How can a small helical protein grip a patch made mostly of loops, where a tyrosine and exposed backbone lie close to long, charged arginines? That is the problem posed by this site on an Ecp2 effector protein domain-containing protein from Hypocreales.

Target sequence: MLVSTIFASVAILATGVQSAFIPRNKHVADFRLFGGEDCANPNLGIWTVIDTDFQNYECKSLNDDTVKSVLGVSETRGCKLYVFSDAACRVGREEVKKGGCQSVPAGFKAWSMVCN

Starting minibinder, 70 residues: NLSEAIQRVSQAWMKLFDAFEVNPGYKEEFERYDKRFDEFLKQGENVSEEEFEKLYQEMNEAYEKVKKEL

Backbone model:
């Protein structure tokens, strides 16, 4: 039973079962975007990060030049989220912690994530 | 392409930034790389893909040196 069931399951479902039981797209973080300073209205929605959206230290665009502040909503343990005021992830770096509002006068244009 | 080379420099910059926080002996070296990156970004398309790639390789080598010392 144990050996036969394992081999039969693996043989029949080698590509499908491992995909179904070990998700490839794992949720990593959520942060909310605001068009006002200090997480003030307008609420621009939520950005959800999954593990396939980035590589560690990859500079990613917010694709929205109206973002003035962000609020951390959730974050997987061992991950850190950063936001930046420029498109090259060099200026205005702020860590976004769960429950924390980050706000800078220049607003934010990019994000990066590092998971250990 | 040029955009991809710039993104590799951004990645290296962030890696060096984090390594600097745990090893402040690299502060002056990081600041020289940061200044070169800033100058390249200000010049924009007047800086070639090859120049950004060279900067990336130097920064990545510096990061690997710091990582070995941690």
């Amino acid at each position: 039973m144990l050996v036969s069931t394992i081999f039969a399951s693996v043989a029949i479902l080698a590509t499908g079962v491992q995909s179904a039981f070990i998700p490839r797209n794992k949720h990593v973080a959520d942060f909310r975007l605001f068009g006002g300073e200090d997480c003030a209205n307008p609420n621009l929605g939520i950005w959800t990060v999954i593990d396939t959206d980035f590589q560690n230290y990859e500079c990613k665009s917010l694709n929205d030049d109206t973002v003035k502040s962000v609020l951390g909503v959730s974050e997987t343990r061992g991950c850190k989220l950063y936001v930046f005021s420029d498109a090259a992830c060099r200026v205005g770096r702020e860590e976004v912690k769960k429950g924390g509002c980050q706000s800078v006068p220049a607003g934010f244009k990019a994000w990066s994530m590092v998971c250990n | 392409n040029l955009s991809e080379a710039i993104q590799r420099v951004s990645q290296a910059w962030m890696k060096l930034f984090d390594a600097f926080e745990v090893n402040p002996g690299y502060k002056e070296e990081f600041e020289r790389y940061d200044k070169r990156f800033d100058e390249f970004l200000k010049q924009g398309e007047n800086v070639s893909e090859e120049e950004f790639e060279k900067l990336y390789q130097e920064m990545n080598e510096a990061y690997e040196k710091v990582k070995k010392e941690l």

All structures and binding outcomes here are computational predictions, not assay results.

At the start, the binder's first helix sets M14 against target Y57, C59, F84, C89 and S112, while nearby side chains reach target R90 and R93. Its second helix meets target A88 and R90. Each new design is made from, and compared with, the best so far, called the working design.

## Design 1

Q: With Q to N at position 7 and K to M at position 15, is the binder predicted to be stronger or weaker?

A: Stronger. On the first helix, Q7 only grazes target C59, whereas the shorter N7 hydrogen-bonds to its backbone. M15 lies against target Y57 as K15 does, but without the charge. Either change could help, and both enter the working design.

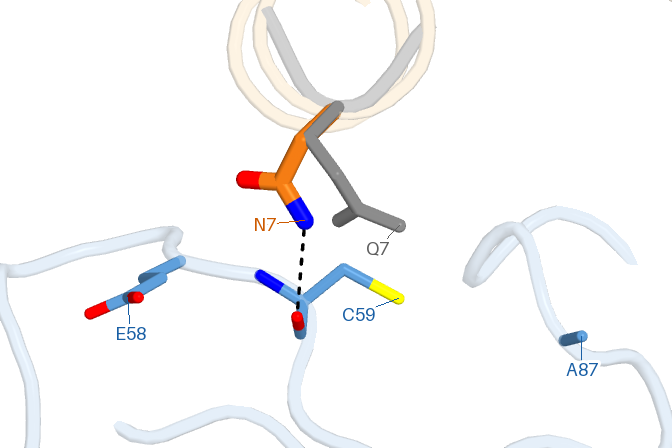
Q to N at position 7, with the old side chain gray, the new one orange, and target E58, C59 and A87 blue. Only one of the repeated predictions is pictured each time, with dashes for its possible hydrogen bonds; some don't hold up in repeat predictions, and the text doesn't count them.

## Design 2

Q: Would W to H at position 13, D to E at position 38 and Q to K at position 57 give a better predicted binder?

A: No, a far worse one. Binder H13 and E38 keep their predecessors' contacts with target R90, and binder position 57, on the third helix, stays off the interface. The binder shifts, but these contacts do not explain the loss.

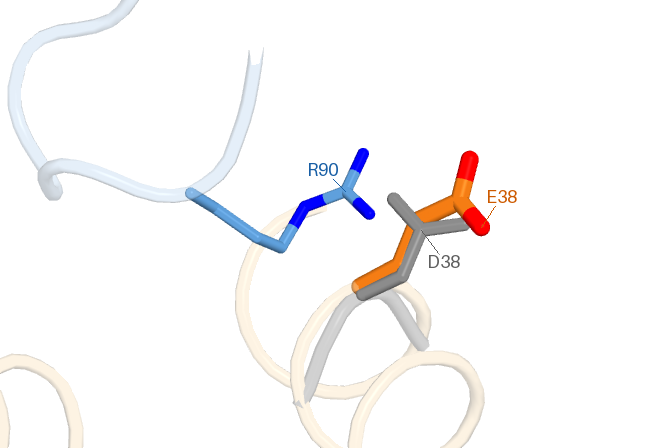
D to E at position 38, beside target R90.

## Design 3

Q: Is predicted binding worse or better with Q to R at position 11 and V to A at position 22?

A: Neither; it is about unchanged. Binder R11 still rests on target Y57 but lacks the glutamine's hydrogen bond to the target's N56 backbone, suggesting that bond is dispensable. Position 22 makes no lasting contact either way. Neither edit is kept.

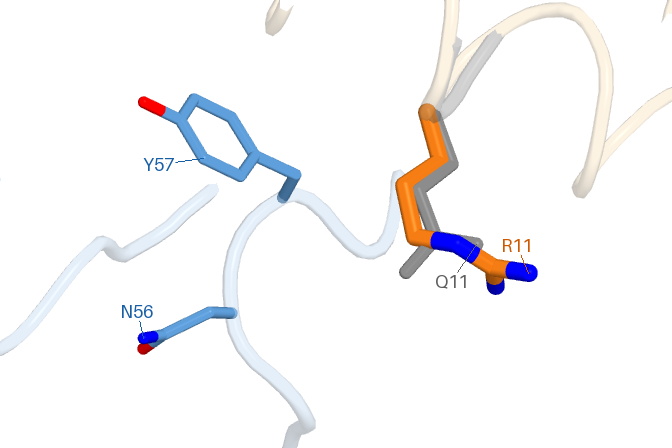
Q to R at position 11, beside target N56 and Y57.

## Design 4

Q: Do S to R at position 10 and M to E at position 15 make the modelled binder stronger or weaker?

A: Far weaker. Position 10 trades its hydrogen bond to the target's A88 backbone for one to the Y57 backbone, while E15 loses touch with Y57. The binder shifts, and its M14 leaves target C59 and F84 for Y82 and R93. The new contacts apparently cannot replace the old.

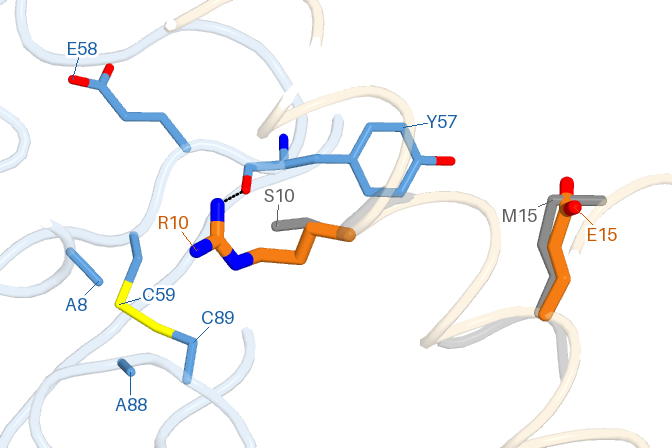
S to R at position 10 and M to E at position 15 near target Y57, C59 and A88, with the old binder laid onto the new pose.

## Design 5

Q: Should I expect a better binder from F to L at position 17 and D to S at position 18?

A: No, a much worse one, with no reliable placement on the target. In the working design, F17 lies against target R93, while D18 forms a salt bridge with that arginine and hydrogen-bonds to target Y57. Leucine lacks the ring and serine the charge, so either may loosen the hold.

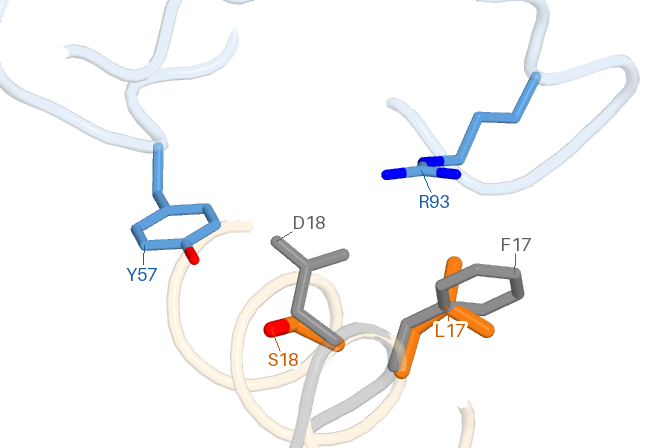
F to L at position 17 and D to S at position 18, overlaid on the earlier pose near target Y57 and R93.

## Design 6

Q: Is computed binding worse or better with S to W at position 10, W to Q at position 13 and L to Q at position 41?

A: Far worse, and the bound arrangement is uncertain. Tryptophan may be too bulky where binder S10 meets the target's A88 backbone. The glutamines also remove nonpolar surface that W13 offers target R90 and L41 offers target A88.

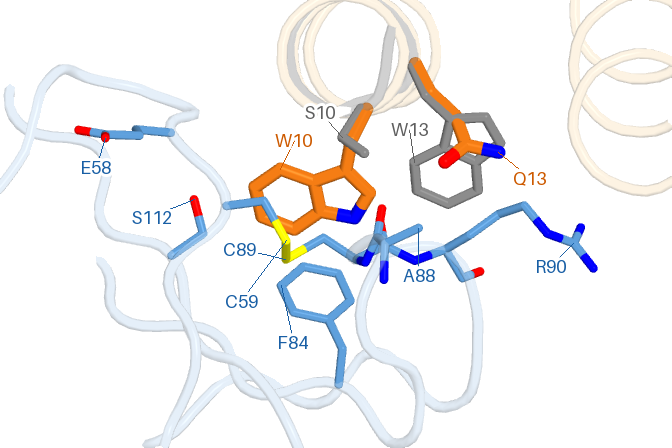
S to W at position 10 and W to Q at position 13, overlaid on the earlier pose near target C59, A88 and R90.

## Design 7

Q: With F to Q at position 17, D to E at position 18 and F to P at position 37, is predicted binding stronger or weaker?

A: Far weaker, with no dependable pose. The first two edits alter the partners of target R93. Proline removes a ring that covers target A88 and R90 and may distort the second helix. No single cause can be separated.

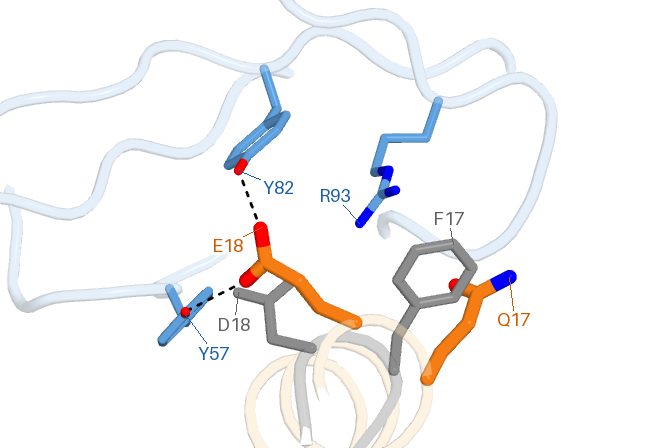
F to Q at position 17 and D to E at position 18, beside target Y57, Y82 and R93.

## Design 8

Q: Would F to W at position 17 and D to F at position 34 give a better predicted binder?

A: No, a worse one. Binder W17 still meets target R93, while F34 replaces a salt bridge to target R90 with packing against R90 and V91. Binder W13 gains a hydrogen bond to the R90 backbone, and binder E21 a salt bridge to R93. The lost charge or the larger ring may outweigh these gains.

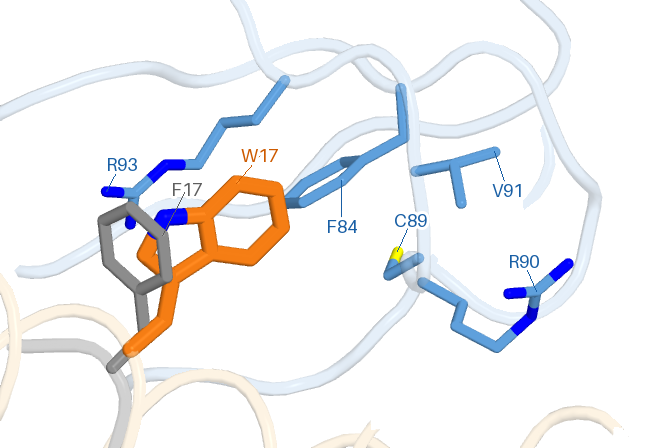
F to W at position 17, beside target F84, R90 and R93.

## Design 9

Q: Is modelled binding worse or better with S to W at position 10, W to D at position 13 and D to F at position 18?

A: Much worse, and the binder cannot be placed with confidence. Aspartate might seem to suit target R90, but it lacks the broad face of W13. The other edits remove the side chains that bond to target A88, Y57 and R93.

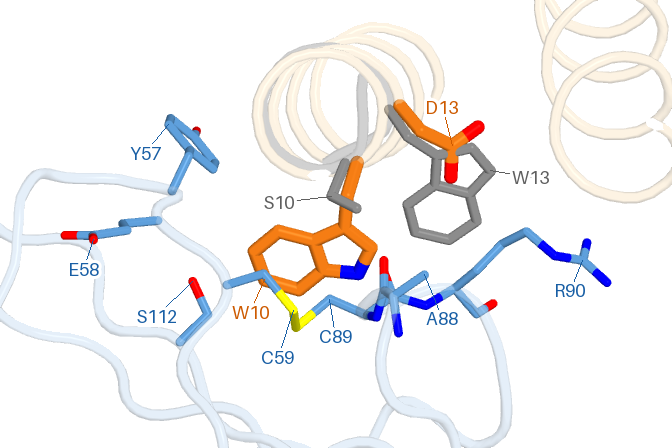
S to W at position 10 and W to D at position 13, overlaid on the earlier pose near target C59, A88 and R90.

## Design 10

Q: Do N to A at position 7 and M to E at position 15 make the predicted binder stronger or weaker?

A: Far weaker, with no clear docking position. Alanine cannot form the side-chain hydrogen bond to target C59, and glutamate puts a charge where methionine lies against target Y57. Both designs carrying E15 fare badly, though neither tests it alone.

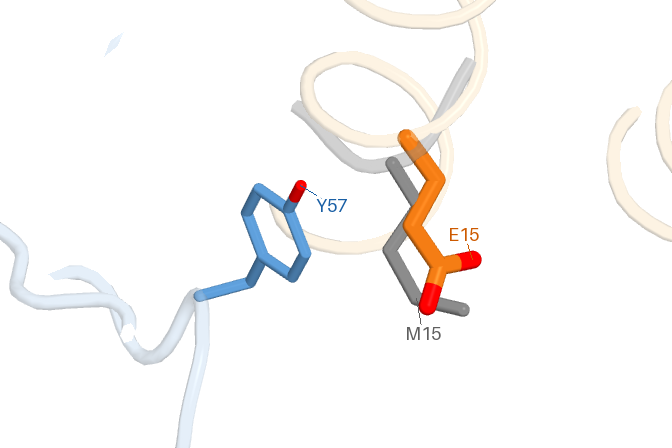
M to E at position 15, beside target Y57.

## Design 11

Q: Should I expect a better binder from W to E at position 13 and D to M at position 18?

A: No, a far worse one, whose placement is unresolved. Target R90 loses an aromatic partner and target R93 an acidic one. A new acid at position 13 apparently does not compensate.

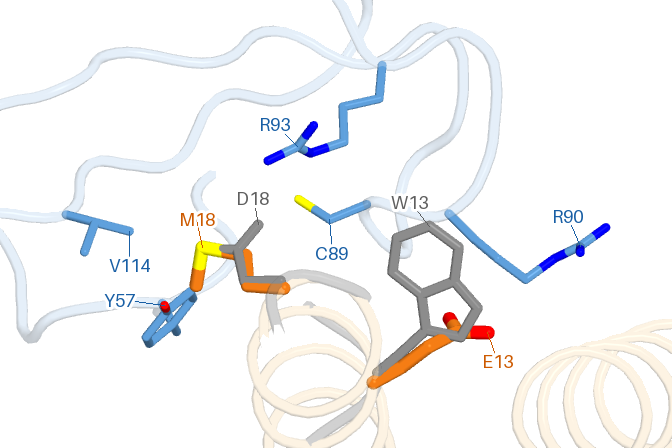
W to E at position 13 and D to M at position 18, overlaid on the earlier pose near target Y57, R90 and R93.

## Design 12

Q: Is predicted binding worse or better with N to K at position 7 and F to Q at position 37?

A: Far worse, with no trustworthy pose. Lysine may be too long to copy the asparagine's bond to the target's C59 backbone, and polar glutamine probably covers target A88 and R90 less well than phenylalanine.

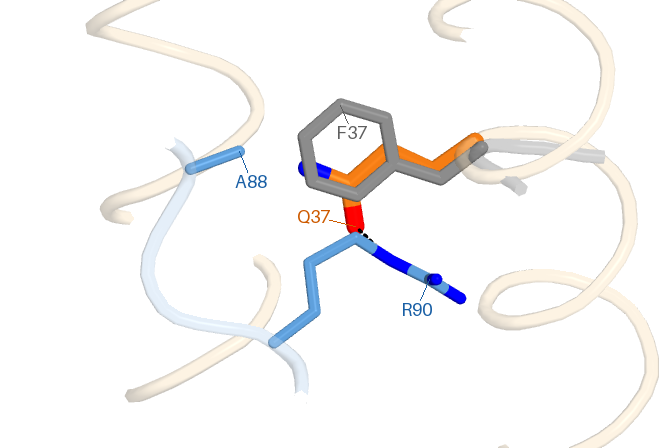
F to Q at position 37, beside target A88 and R90.

## Design 13

Q: With F to A at position 17 and L to F at position 41, is computed binding stronger or weaker?

A: Much weaker, and no convincing complex emerges. Alanine takes away the ring beside target R93, while phenylalanine adds bulk where leucine meets target A88. A gap, crowding or both could be responsible.

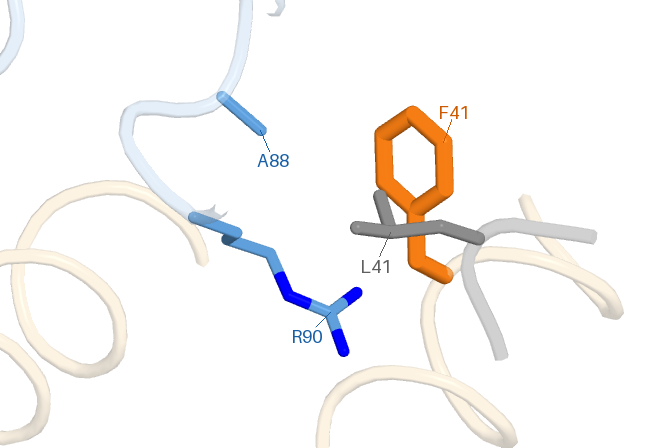
L to F at position 41, beside target A88 and R90.

## Design 14

Q: Would N to D at position 7, F to Y at position 17 and F to M at position 37 improve predicted binding?

A: No, it becomes far worse, and the pose is uncertain. Each edit looks mild, yet D7 loses a hydrogen-bond donor near target C59, Y17 adds a hydroxyl near target R93, and M37 removes a ring from target R90. Any of these may matter.

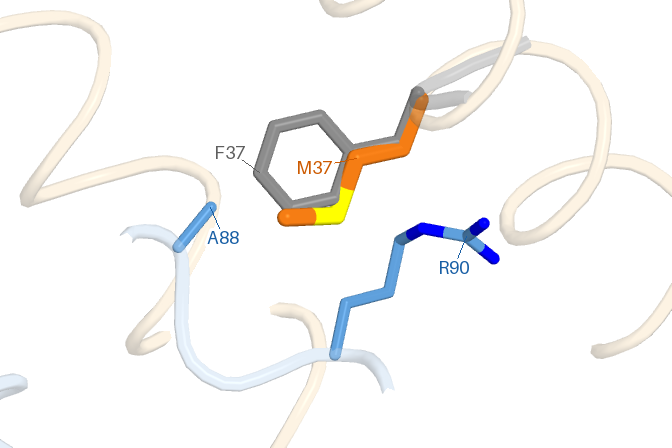
F to M at position 37, overlaid on the earlier pose near target A88 and R90.

## Design 15

Q: Is modelled binding worse or better with M to R at position 14 and M to F at position 15?

A: Far worse, with no settled placement. Binder M14 nestles among largely nonpolar target residues, including C59, F84 and C89, where burying a charge is probably costly. A rigid F15 may also fit target Y57 less readily than flexible methionine.

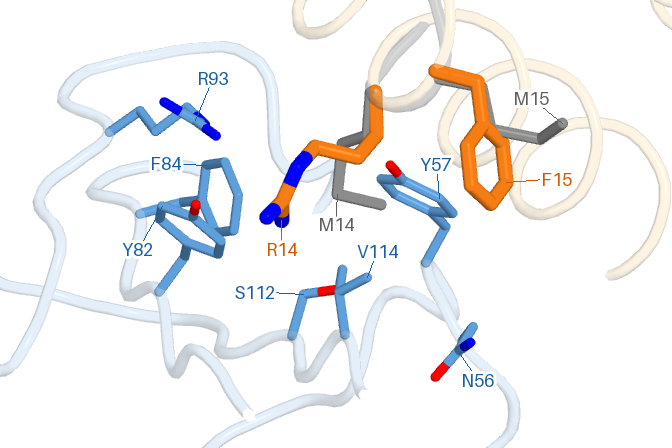
M to R at position 14 and M to F at position 15, overlaid on the earlier pose near target Y57, F84 and S112.

## Design 16

Q: With Q to R at position 11, E to V at position 29 and D to E at position 38, is predicted binding stronger or weaker?

A: Stronger. Binder R11 lies against target Y57 and gives up the bond to target N56. On the second helix, E38 keeps the packing and salt bridge with target R90, and position 29 has no lasting target contact before or after. Elsewhere, binder E21 gains a salt bridge to target R93.

That bridge may help, although it also appears in design 8. R11 and E38 each occur earlier without a gain, so no edit can take the credit alone. All three enter the working design.

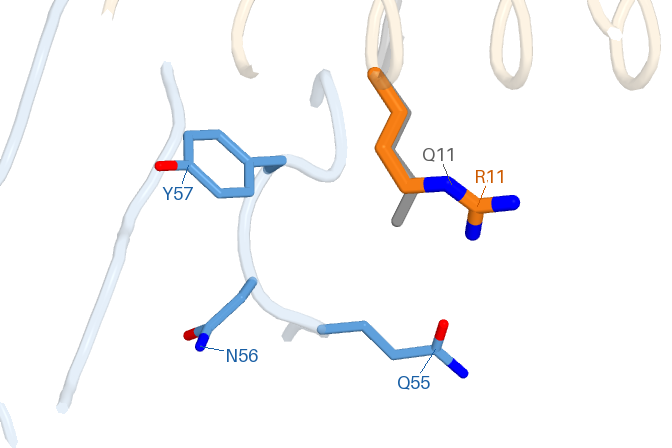
Q to R at position 11, beside target Q55, N56 and Y57.

## Design 17

Q: Should I expect a better binder from R to Q at position 11, E to Y at position 21 and E to D at position 38?

A: No, a far worse one, lacking a reliable pose. Q11 and D38 restore earlier partners of target Y57 and R90, while Y21 cannot form the salt bridge to target R93. That loss is a plausible cause, but the reversals may contribute.

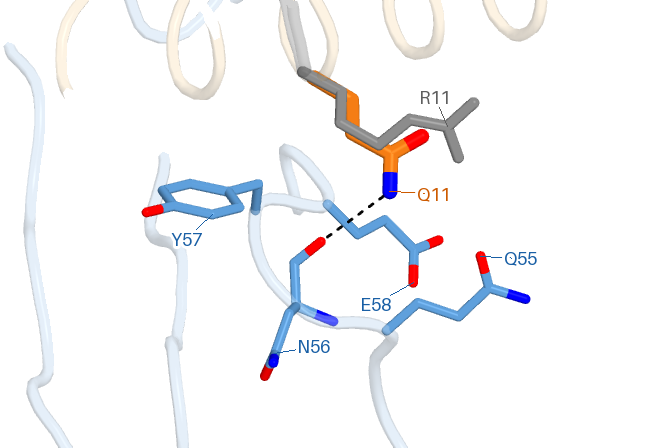
R to Q at position 11, beside target N56, Y57 and E58.

## Design 18

Q: Is predicted binding worse or better with R to L at position 11, M to R at position 14 and E to Y at position 21?

A: Much worse, and where the binder sits is unclear. L11 shortens the side chain beside target Y57, R14 again brings charge toward target F84, and Y21 removes an acid from target R93. The last two echo earlier losses, though neither is isolated.

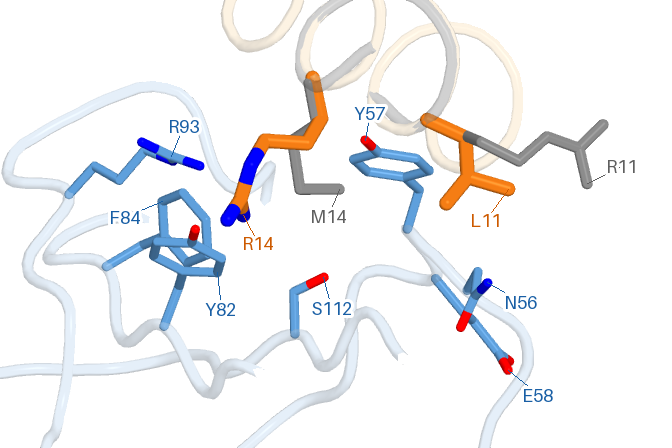
R to L at position 11 and M to R at position 14, overlaid on the earlier pose near target Y57, F84 and S112.

## What the target favors

Design 16 is the best overall and is predicted to bind far better than the start, with a confidently modelled interface. It carries the new residues N7, R11, M15, V29 and E38.

Final sequence: NLSEAINRVSRAWMMLFDAFEVNPGYKEVFERYDKRFEEFLKQGENVSEEEFEKLYQEMNEAYEKVKKEL

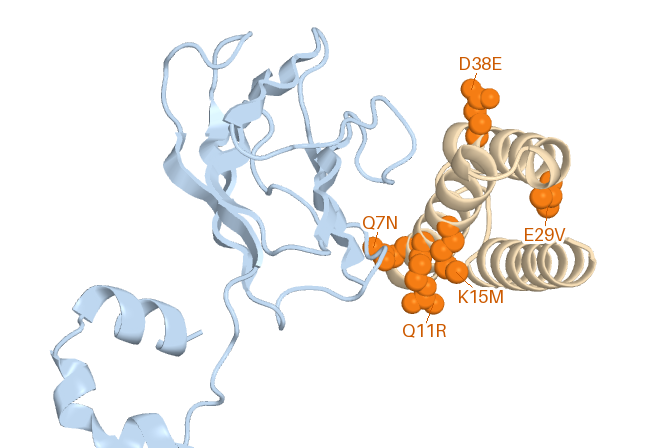
The final complex, with the target pale blue, the binder pale orange and side chains that differ from the start as orange spheres.

Because the edits come in groups, the needs of each position are inferred. The predictions favor a nonpolar center, with binder M14 among target Y57, C59, F84, C89 and S112, and binder M15 and R11 against Y57. Glutamine also serves at position 11. Small polar side chains, N7 and S10, suit the target backbone at C59 and A88, and binder L41 covers A88.

The predictions also favor both rings and acids around each target arginine, probably because arginine offers a flat face as well as a charge. Binder W13, F37, D34 and E38 serve R90, while binder F17, D18 and E21 serve R93. They argue against arginine at position 14, glutamate at 15, bulk at 10, and stripping rings or acids from around either arginine.